Side-Chain Choices for a Minibinder Against a Lipoprotein

The site on this lipoprotein poses a mixed chemical problem. A tryptophan lies among arginines and aspartates, on a β-strand whose backbone is open to hydrogen bonding. A binder must therefore contend with an aromatic ring, charges of both signs and exposed peptide groups within one small area. All structures and binding effects described here are computed, not measured.

Target sequence: MSSGTGITDADGHPVTVTVTPATPGEDPASALRIGIRRTPPAGEHVWSCTPEAARELAAGLLRAAEEAENAPAGRPVTVEAGRLRRGDVRDGDRAMTVESVRTDGSTVHVTWKSGAGRSWTQAYAADAAITLKRRLPEGR

Starting minibinder sequence: SNMDEAEDAFFFLADTLFDLVEQGKISEREAQRIATDFVKFLRRQGYKDAPKSIVFPFPPRGNQ

Predicted starting complex, target first:
Amino acid sequence: MSSGTGITDADGHPVTVTVTPATPGEDPASALRIGIRRTPPAGEHVWSCTPEAARELAAGLLRAAEEAENAPAGRPVTVEAGRLRRGDVRDGDRAMTVESVRTDGSTVHVTWKSGAGRSWTQAYAADAAITLKRRLPEGR
Amino acid sequence: SNMDEAEDAFFFLADTLFDLVEQGKISEREAQRIATDFVKFLRRQGYKDAPKSIVFPFPPRGNQ
């Protein structure tokens, strides 16, 4: 049971997720609904759905959360390859993250990590311009 | 920009080459050659910020 723990809306009001019978007093195993309860200033609102719709919603929420986390805090920034740091995210259609950087004179060896979890190394001139979607604190 | 789009295509190619090697459909040497040729193509087109080279972390072949 995970009720009441840790979920709040943007205004700090509780959001709870419940599993309830569709008809009060009926056998709970026969027709269950997933309820999402908000207690906003404008009055209580309960939205409910089937378990299948709940799974689709969860997938959508995970995608939206990922999209929000990957959104730039401001406009993209361009840096020289020699200034790349682990955790930098390249601006582009694919989410390429710097896994490591090794400088060898005027050449920088950048190990990129793909969204598929693969890594490989590309060599750049140290002054090559790389556009970043965002810069995150180390340890992301 | 045109460079960002070209590099996006390259990253897609690199992931695809990984898949094909892991599936046994092309050799590691072929994957490395294809990726290297694409990098050379980008630089020939004048993309001065393009990578100079690419190295896949495939295991070494026997006594090569």

The binder has 64 residues, and every residue numbered 90 or above belongs to the target. In the starting model, the binder's first helix lies across target Trp120 and faces Arg90, Arg94 and Arg118, while a short binder strand pairs with the target backbone at Thr121 and Ala123. Each design is built from and compared with the reference, the best sequence up to that point.

Design 1. Two replacements are made, alanine 14 to isoleucine and lysine 52 to valine. In their presence, predicted binding appears essentially unaffected. On the helix, Ile14 rests against target Trp120 as alanine does. On the strand, Val52 keeps the backbone hydrogen bond and packing with target Ala123, but loses lysine's hydrogen bond to Thr107 and its contacts with Tyr124 and Ala125. Binder Phe11 and Asp15 also shed some contacts. The replacements may each be neutral or may offset one another, and neither is kept.

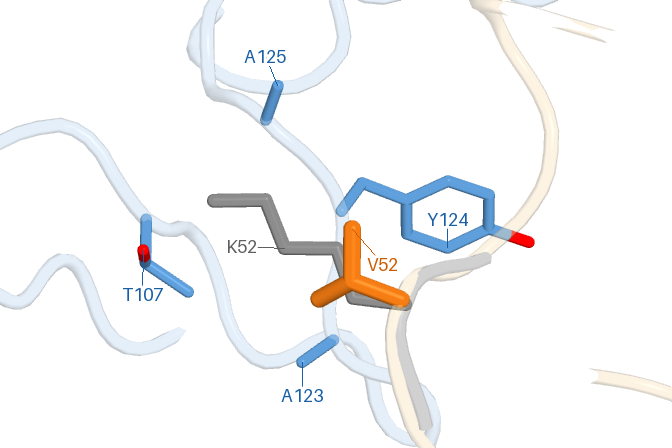
Lysine 52 to valine beside target Thr107, Ala123, Tyr124 and Ala125, with the old side chain gray, the new one orange and target residues blue. These views use one predicted model apiece and draw its polar contacts as dashes; some don't hold up in repeat predictions, and the text doesn't count them.

Design 2. The replacement is aspartate 15 to valine, on the helix. For binding to the target, it is predicted to be harmful. Asp15 forms salt bridges with target Arg94 and Arg118, hydrogen bonds to Ser114 and touches Trp120. The variant cannot be placed reliably on the target, so its contacts are unknown. Valine has no charge or polar group to offer the arginines, which is a plausible cause. Asp15 stays.

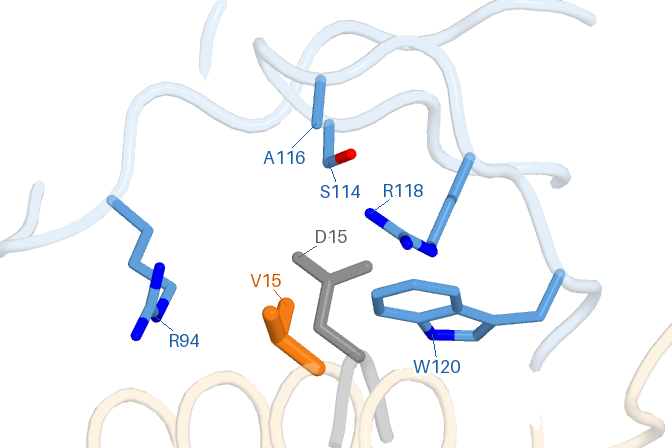
Aspartate 15 to valine, with target Arg94, Ser114, Arg118 and Trp120.

Design 3. The strand receives lysine 52 to arginine. Once this is in the sequence, affinity is expected to be about the same. Arginine preserves the hydrogen bond to target Thr107, the backbone pairing with Ala123 and the contact with Ala125, although packing against Ala123 and Tyr124 lapses. Either long, basic side chain seems adequate, and the reference keeps lysine.

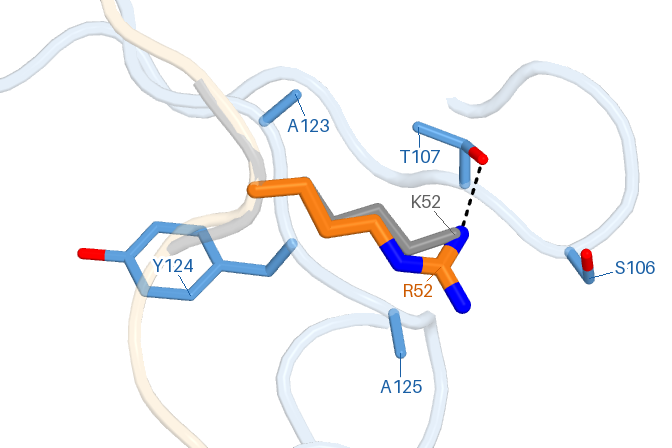
Lysine 52 to arginine, near target Thr107, Ala123, Tyr124 and Ala125.

Design 4. The replacement is aspartate 8 to glutamate. Carrying it, the binder is predicted to bind much like the reference. Asp8, on the helix, makes a salt bridge with target Arg90 and lies against the loop at Gly92 and Asp93. Glutamate, one methylene longer, gives up that bridge but reaches Arg94 and hydrogen bonds to its backbone. Both acids sit near the like charge of Asp93. The gain may balance the loss, and Asp8 is retained.

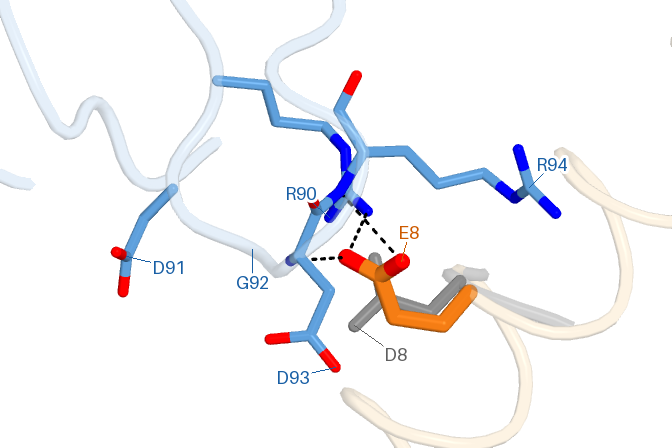
Aspartate 8 to glutamate, alongside the target segment from Arg90 to Arg94.

Design 5. The loop just beyond the binder's strand receives proline 57 to histidine. Computed binding by this variant far surpasses that of the reference. Both residues lie against target Ser119 and Trp120, but histidine adds a backbone hydrogen bond with Ser119 and a further hydrogen bond to Thr121. Proline lacks an amide hydrogen and restricts the backbone, so replacing it probably lets the strand pairing extend, while the imidazole supplies a polar group. These gains apparently outweigh the contacts lost by binder Phe11 with Gln122 and by Asp15 with Ser114 and Trp120. This design becomes the reference.

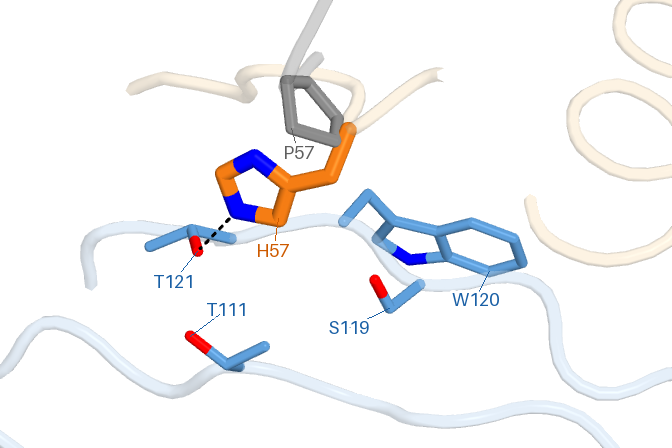
Proline 57 to histidine, with target Thr111, Ser119, Trp120 and Thr121.

Design 6. Two replacements fall early in the helix, aspartate 4 to lysine and glutamate 7 to methionine. Due to the pair, the modelled interaction is reinforced. In the reference, Asp4 has no persistent target contact, while Glu7 forms a salt bridge with Arg90 and a hydrogen bond to Tyr124. Afterward, Lys4 only grazes target Asp91 and Gly92, and Met7 only grazes Arg90, so direct contacts do not explain the gain. Less negative charge near the target's acidic loop may help, but neither replacement can be credited alone. Both enter the reference.

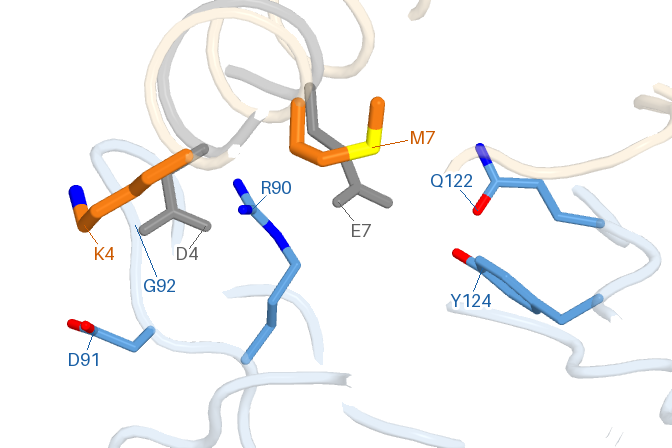
Aspartate 4 to lysine and glutamate 7 to methionine, with target Arg90, Asp91, Gly92, Gln122 and Tyr124.

Design 7. The replacement is aspartate 15 to glutamate. In its presence, modelled binding appears little changed. Asp15 bridges target Arg94 and Arg118, whereas Glu15 keeps only the Arg94 bridge and adds a hydrogen bond to Ser114 and contact with Trp120. Set beside the valine result, this suggests that the carboxylate matters more than its exact reach. The reference keeps aspartate.

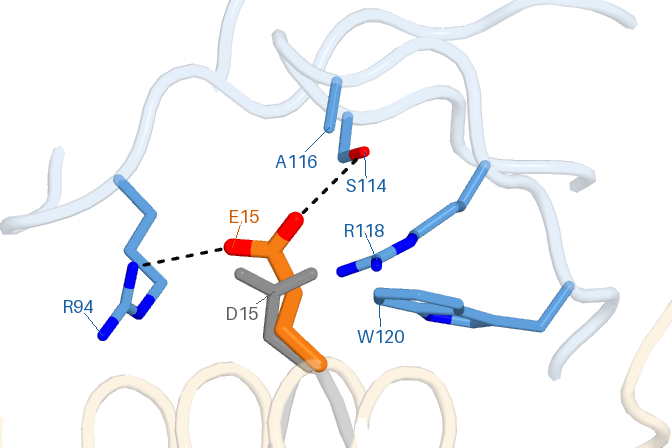
Aspartate 15 to glutamate, among target Arg94, Ser114, Arg118 and Trp120.

Design 8. Lysine 48 to threonine is combined with lysine 52 to valine. For predicted binding, the combination is detrimental. Loop position 48 has no lasting contact with the target in either form. Val52 holds on to target Ala123 but again loses Thr107 and Ala125. That loss, or the removal of two positive charges, could be responsible. Since Val52 is tolerated in the different setting of design 1, it cannot simply take the blame. Both lysines stay.

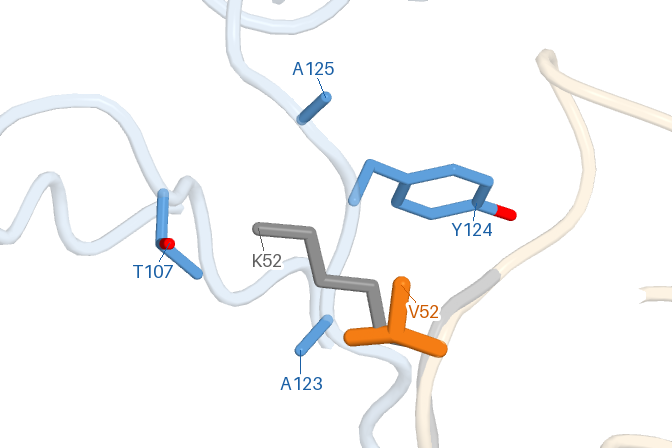
Lysine 52 to valine, shown against target Thr107, Ala123, Tyr124 and Ala125.

Design 9. The helix receives phenylalanine 18 to tyrosine. With this in the sequence, expected affinity is practically unchanged. Each ring lies against target Arg118 and Trp120, and the added hydroxyl gains no hydrogen bond to the target. The shared aromatic ring presumably does the work, and Phe18 remains.

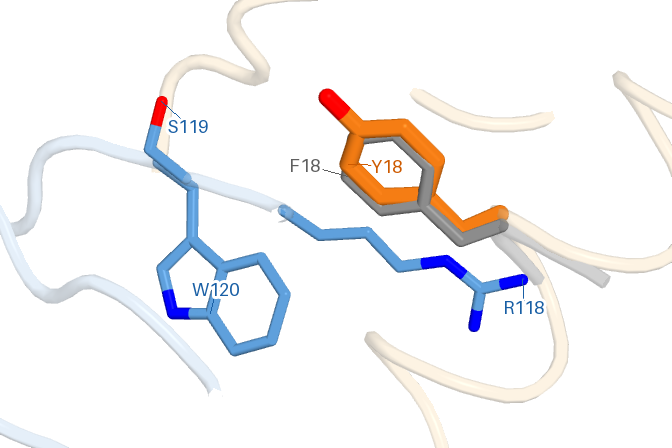
Phenylalanine 18 to tyrosine, beside target Arg118, Ser119 and Trp120.

Design 10. The replacement is serine 53 to arginine, within the strand. Carrying it, the binder is predicted to bind worse than the reference. The backbone hydrogen bond with target Ala123 survives, and arginine even adds packing against that residue, so the contacts leave the decline unexplained. A long, flexible side chain may cost more to confine here than it returns. Ser53 is kept.

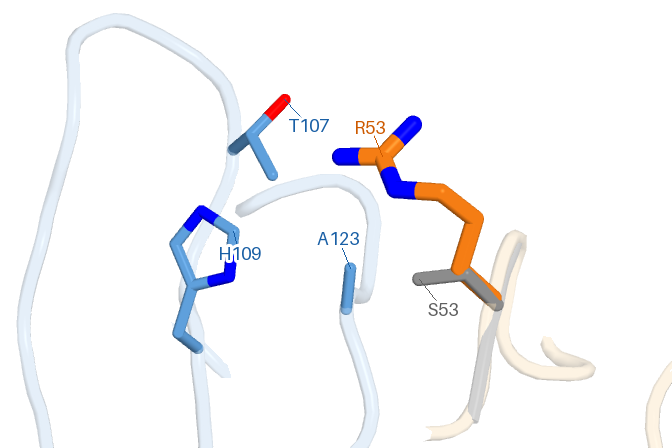
Serine 53 to arginine, with target Thr107, His109 and Ala123.

Design 11. The helix receives phenylalanine 11 to glutamine. Computed binding by this variant resembles that of the reference. Phe11 nestles among target Arg90, Met96, Trp112 and Trp120. Glutamine keeps Met96 and Trp120, loses the other two and meets Arg94. Meanwhile, binder Lys4 gains a salt bridge with target Asp93, and binder Phe10 reaches Trp120. These adjustments may compensate for the missing ring. The reference retains Phe11.

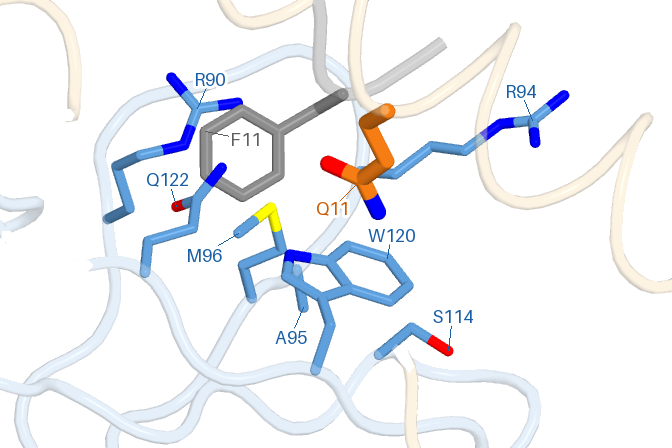
Phenylalanine 11 to glutamine, among target Arg90, Arg94, Met96 and Trp120.

Design 12. The strand takes two replacements, serine 53 to glutamate and valine 55 to aspartate. Due to them, the predicted interaction is severely undermined. The backbone hydrogen bonds with target Ala123 and Thr121 persist, and Glu53 adds contact with Ala123, so no lost bond accounts for the result. Valine favors β-structure much more than aspartate does, and two nearby carboxylates may repel each other or resist losing their water. Neither replacement is kept.

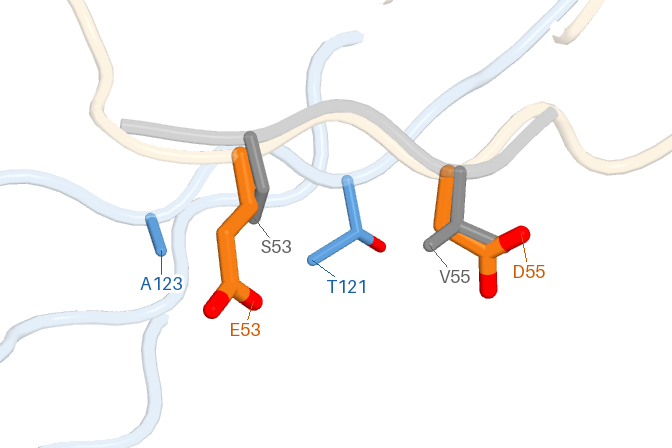
Serine 53 to glutamate and valine 55 to aspartate near target Thr121 and Ala123, with the old binder superimposed on the new pose.

Design 13. The replacement is isoleucine 54 to aspartate. In its presence, computed binding appears largely unaffected. Like isoleucine, Asp54 contacts target Trp120 and Gln122, and it adds a hydrogen bond to Gln122, although binder Phe11 loses touch with Trp120. The new bond may repay the loss of hydrophobic surface. Side chains alternate direction along a strand, so position 54 also meets different surroundings from 53 and 55. Ile54 stays.

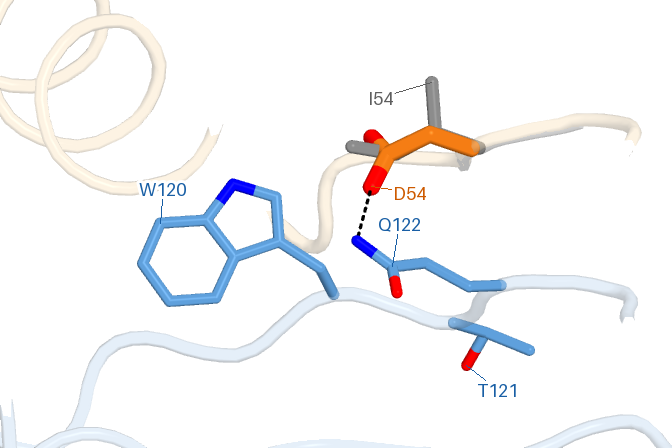
Isoleucine 54 to aspartate, beside target Trp120, Thr121 and Gln122.

Design 14. Serine 53 to glutamate is paired with valine 55 to glutamate. For binding to the target, this is predicted to be very harmful. Both positions keep their backbone bonds, to target Ala123 and Thr121 respectively, and Glu53 again leans on Ala123. Lengthening the acid at 55 does not rescue design 12, which suggests a shared cause: the added charge, the bulk at 53 or the loss of valine. The reference stands.

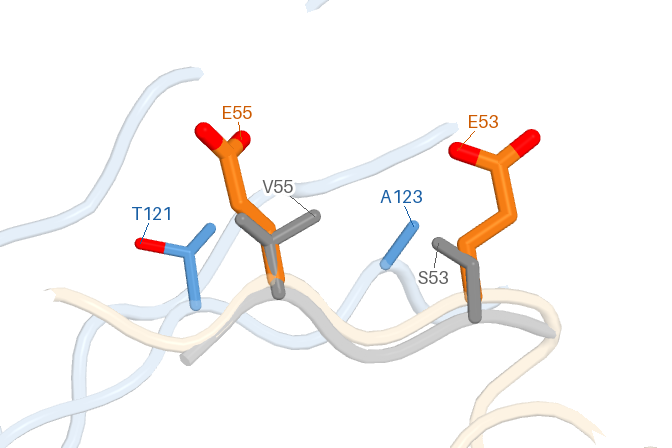
Serine 53 to glutamate and valine 55 to glutamate, with target Thr121 and Ala123.

Design 15. The replacements are methionine 7 to tyrosine and serine 53 to methionine. Once both are in the sequence, affinity is expected to be much lower. Tyr7 presses against target Arg90, which Met7 only brushes, while binder Asp8 loses its salt bridge to that arginine and Phe11 loses contact with target Trp112. Met53 keeps the backbone bond with Ala123 and adds packing there. Tyrosine may disturb the arrangement around Arg90, or methionine may be too large for position 53; this design cannot separate the two. Neither is carried forward.

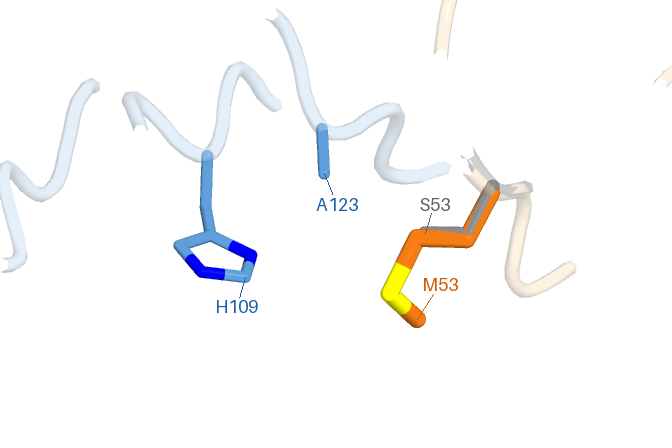
Serine 53 to methionine, near target His109 and Ala123.

Design 16. The helix receives phenylalanine 10 to leucine. Carrying it, the binder is predicted to bind better than the reference. Phe10 rests on target Gln122, whereas the smaller leucine scarcely reaches it, so added contact is not the explanation. Leucine favors helices and may let this one sit more comfortably. The replacement is kept.

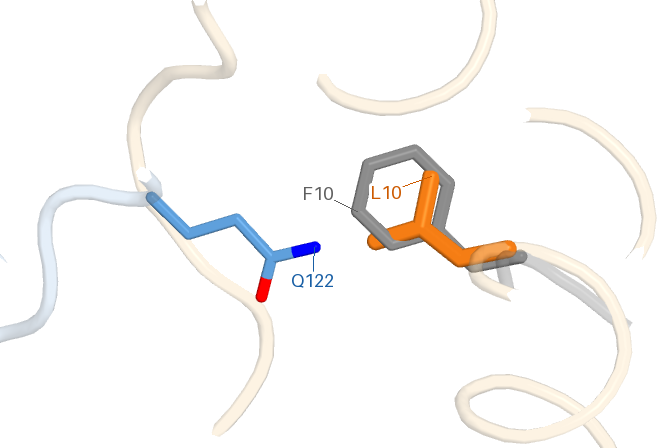
Phenylalanine 10 to leucine, beside target Gln122.

Design 16 is the best overall, with predicted binding far better than that of the starting sequence. It carries aspartate 4 to lysine, glutamate 7 to methionine, phenylalanine 10 to leucine and proline 57 to histidine, and its interface is modelled with confidence.

Final sequence: SNMKEAMDALFFLADTLFDLVEQGKISEREAQRIATDFVKFLRRQGYKDAPKSIVFHFPPRGNQ

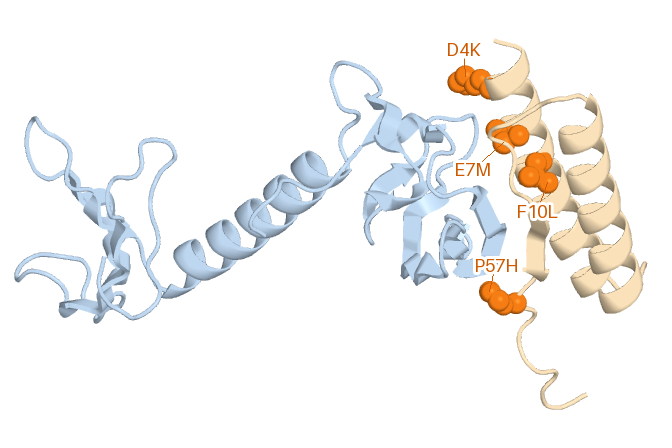
The whole final complex, with the target pale blue, the binder pale orange and side chains that differ from the start as orange spheres.

The predictions favor a binder that surrounds target Trp120 with nonpolar side chains and meets the neighboring arginines with acids. Binder Phe11, Ala14, Phe18, Ile54 and Phe56 cover the tryptophan, although glutamine at 11, tyrosine at 18 and aspartate at 54 are each tolerated. Asp8 pairs with target Arg90, Asp19 and Glu22 with Arg118, and Asp15 with both Arg94 and Arg118. Position 15 accepts either acid but fares poorly as valine. Earlier in the helix, leucine is preferred to phenylalanine at 10, and Lys4 with Met7 to a pair of acids.

The predictions also favor extended backbone pairing, from binder Lys52 and Ser53 at target Ala123, through Val55 at Thr121, to His57 at Ser119. Histidine at 57 gives the largest gain of any single replacement, and a small serine at 53 with valine at 55 is the best combination tried. They disfavor proline at 57, long side chains at 53, acids at both 53 and 55, and the joint loss of the lysines at 48 and 52.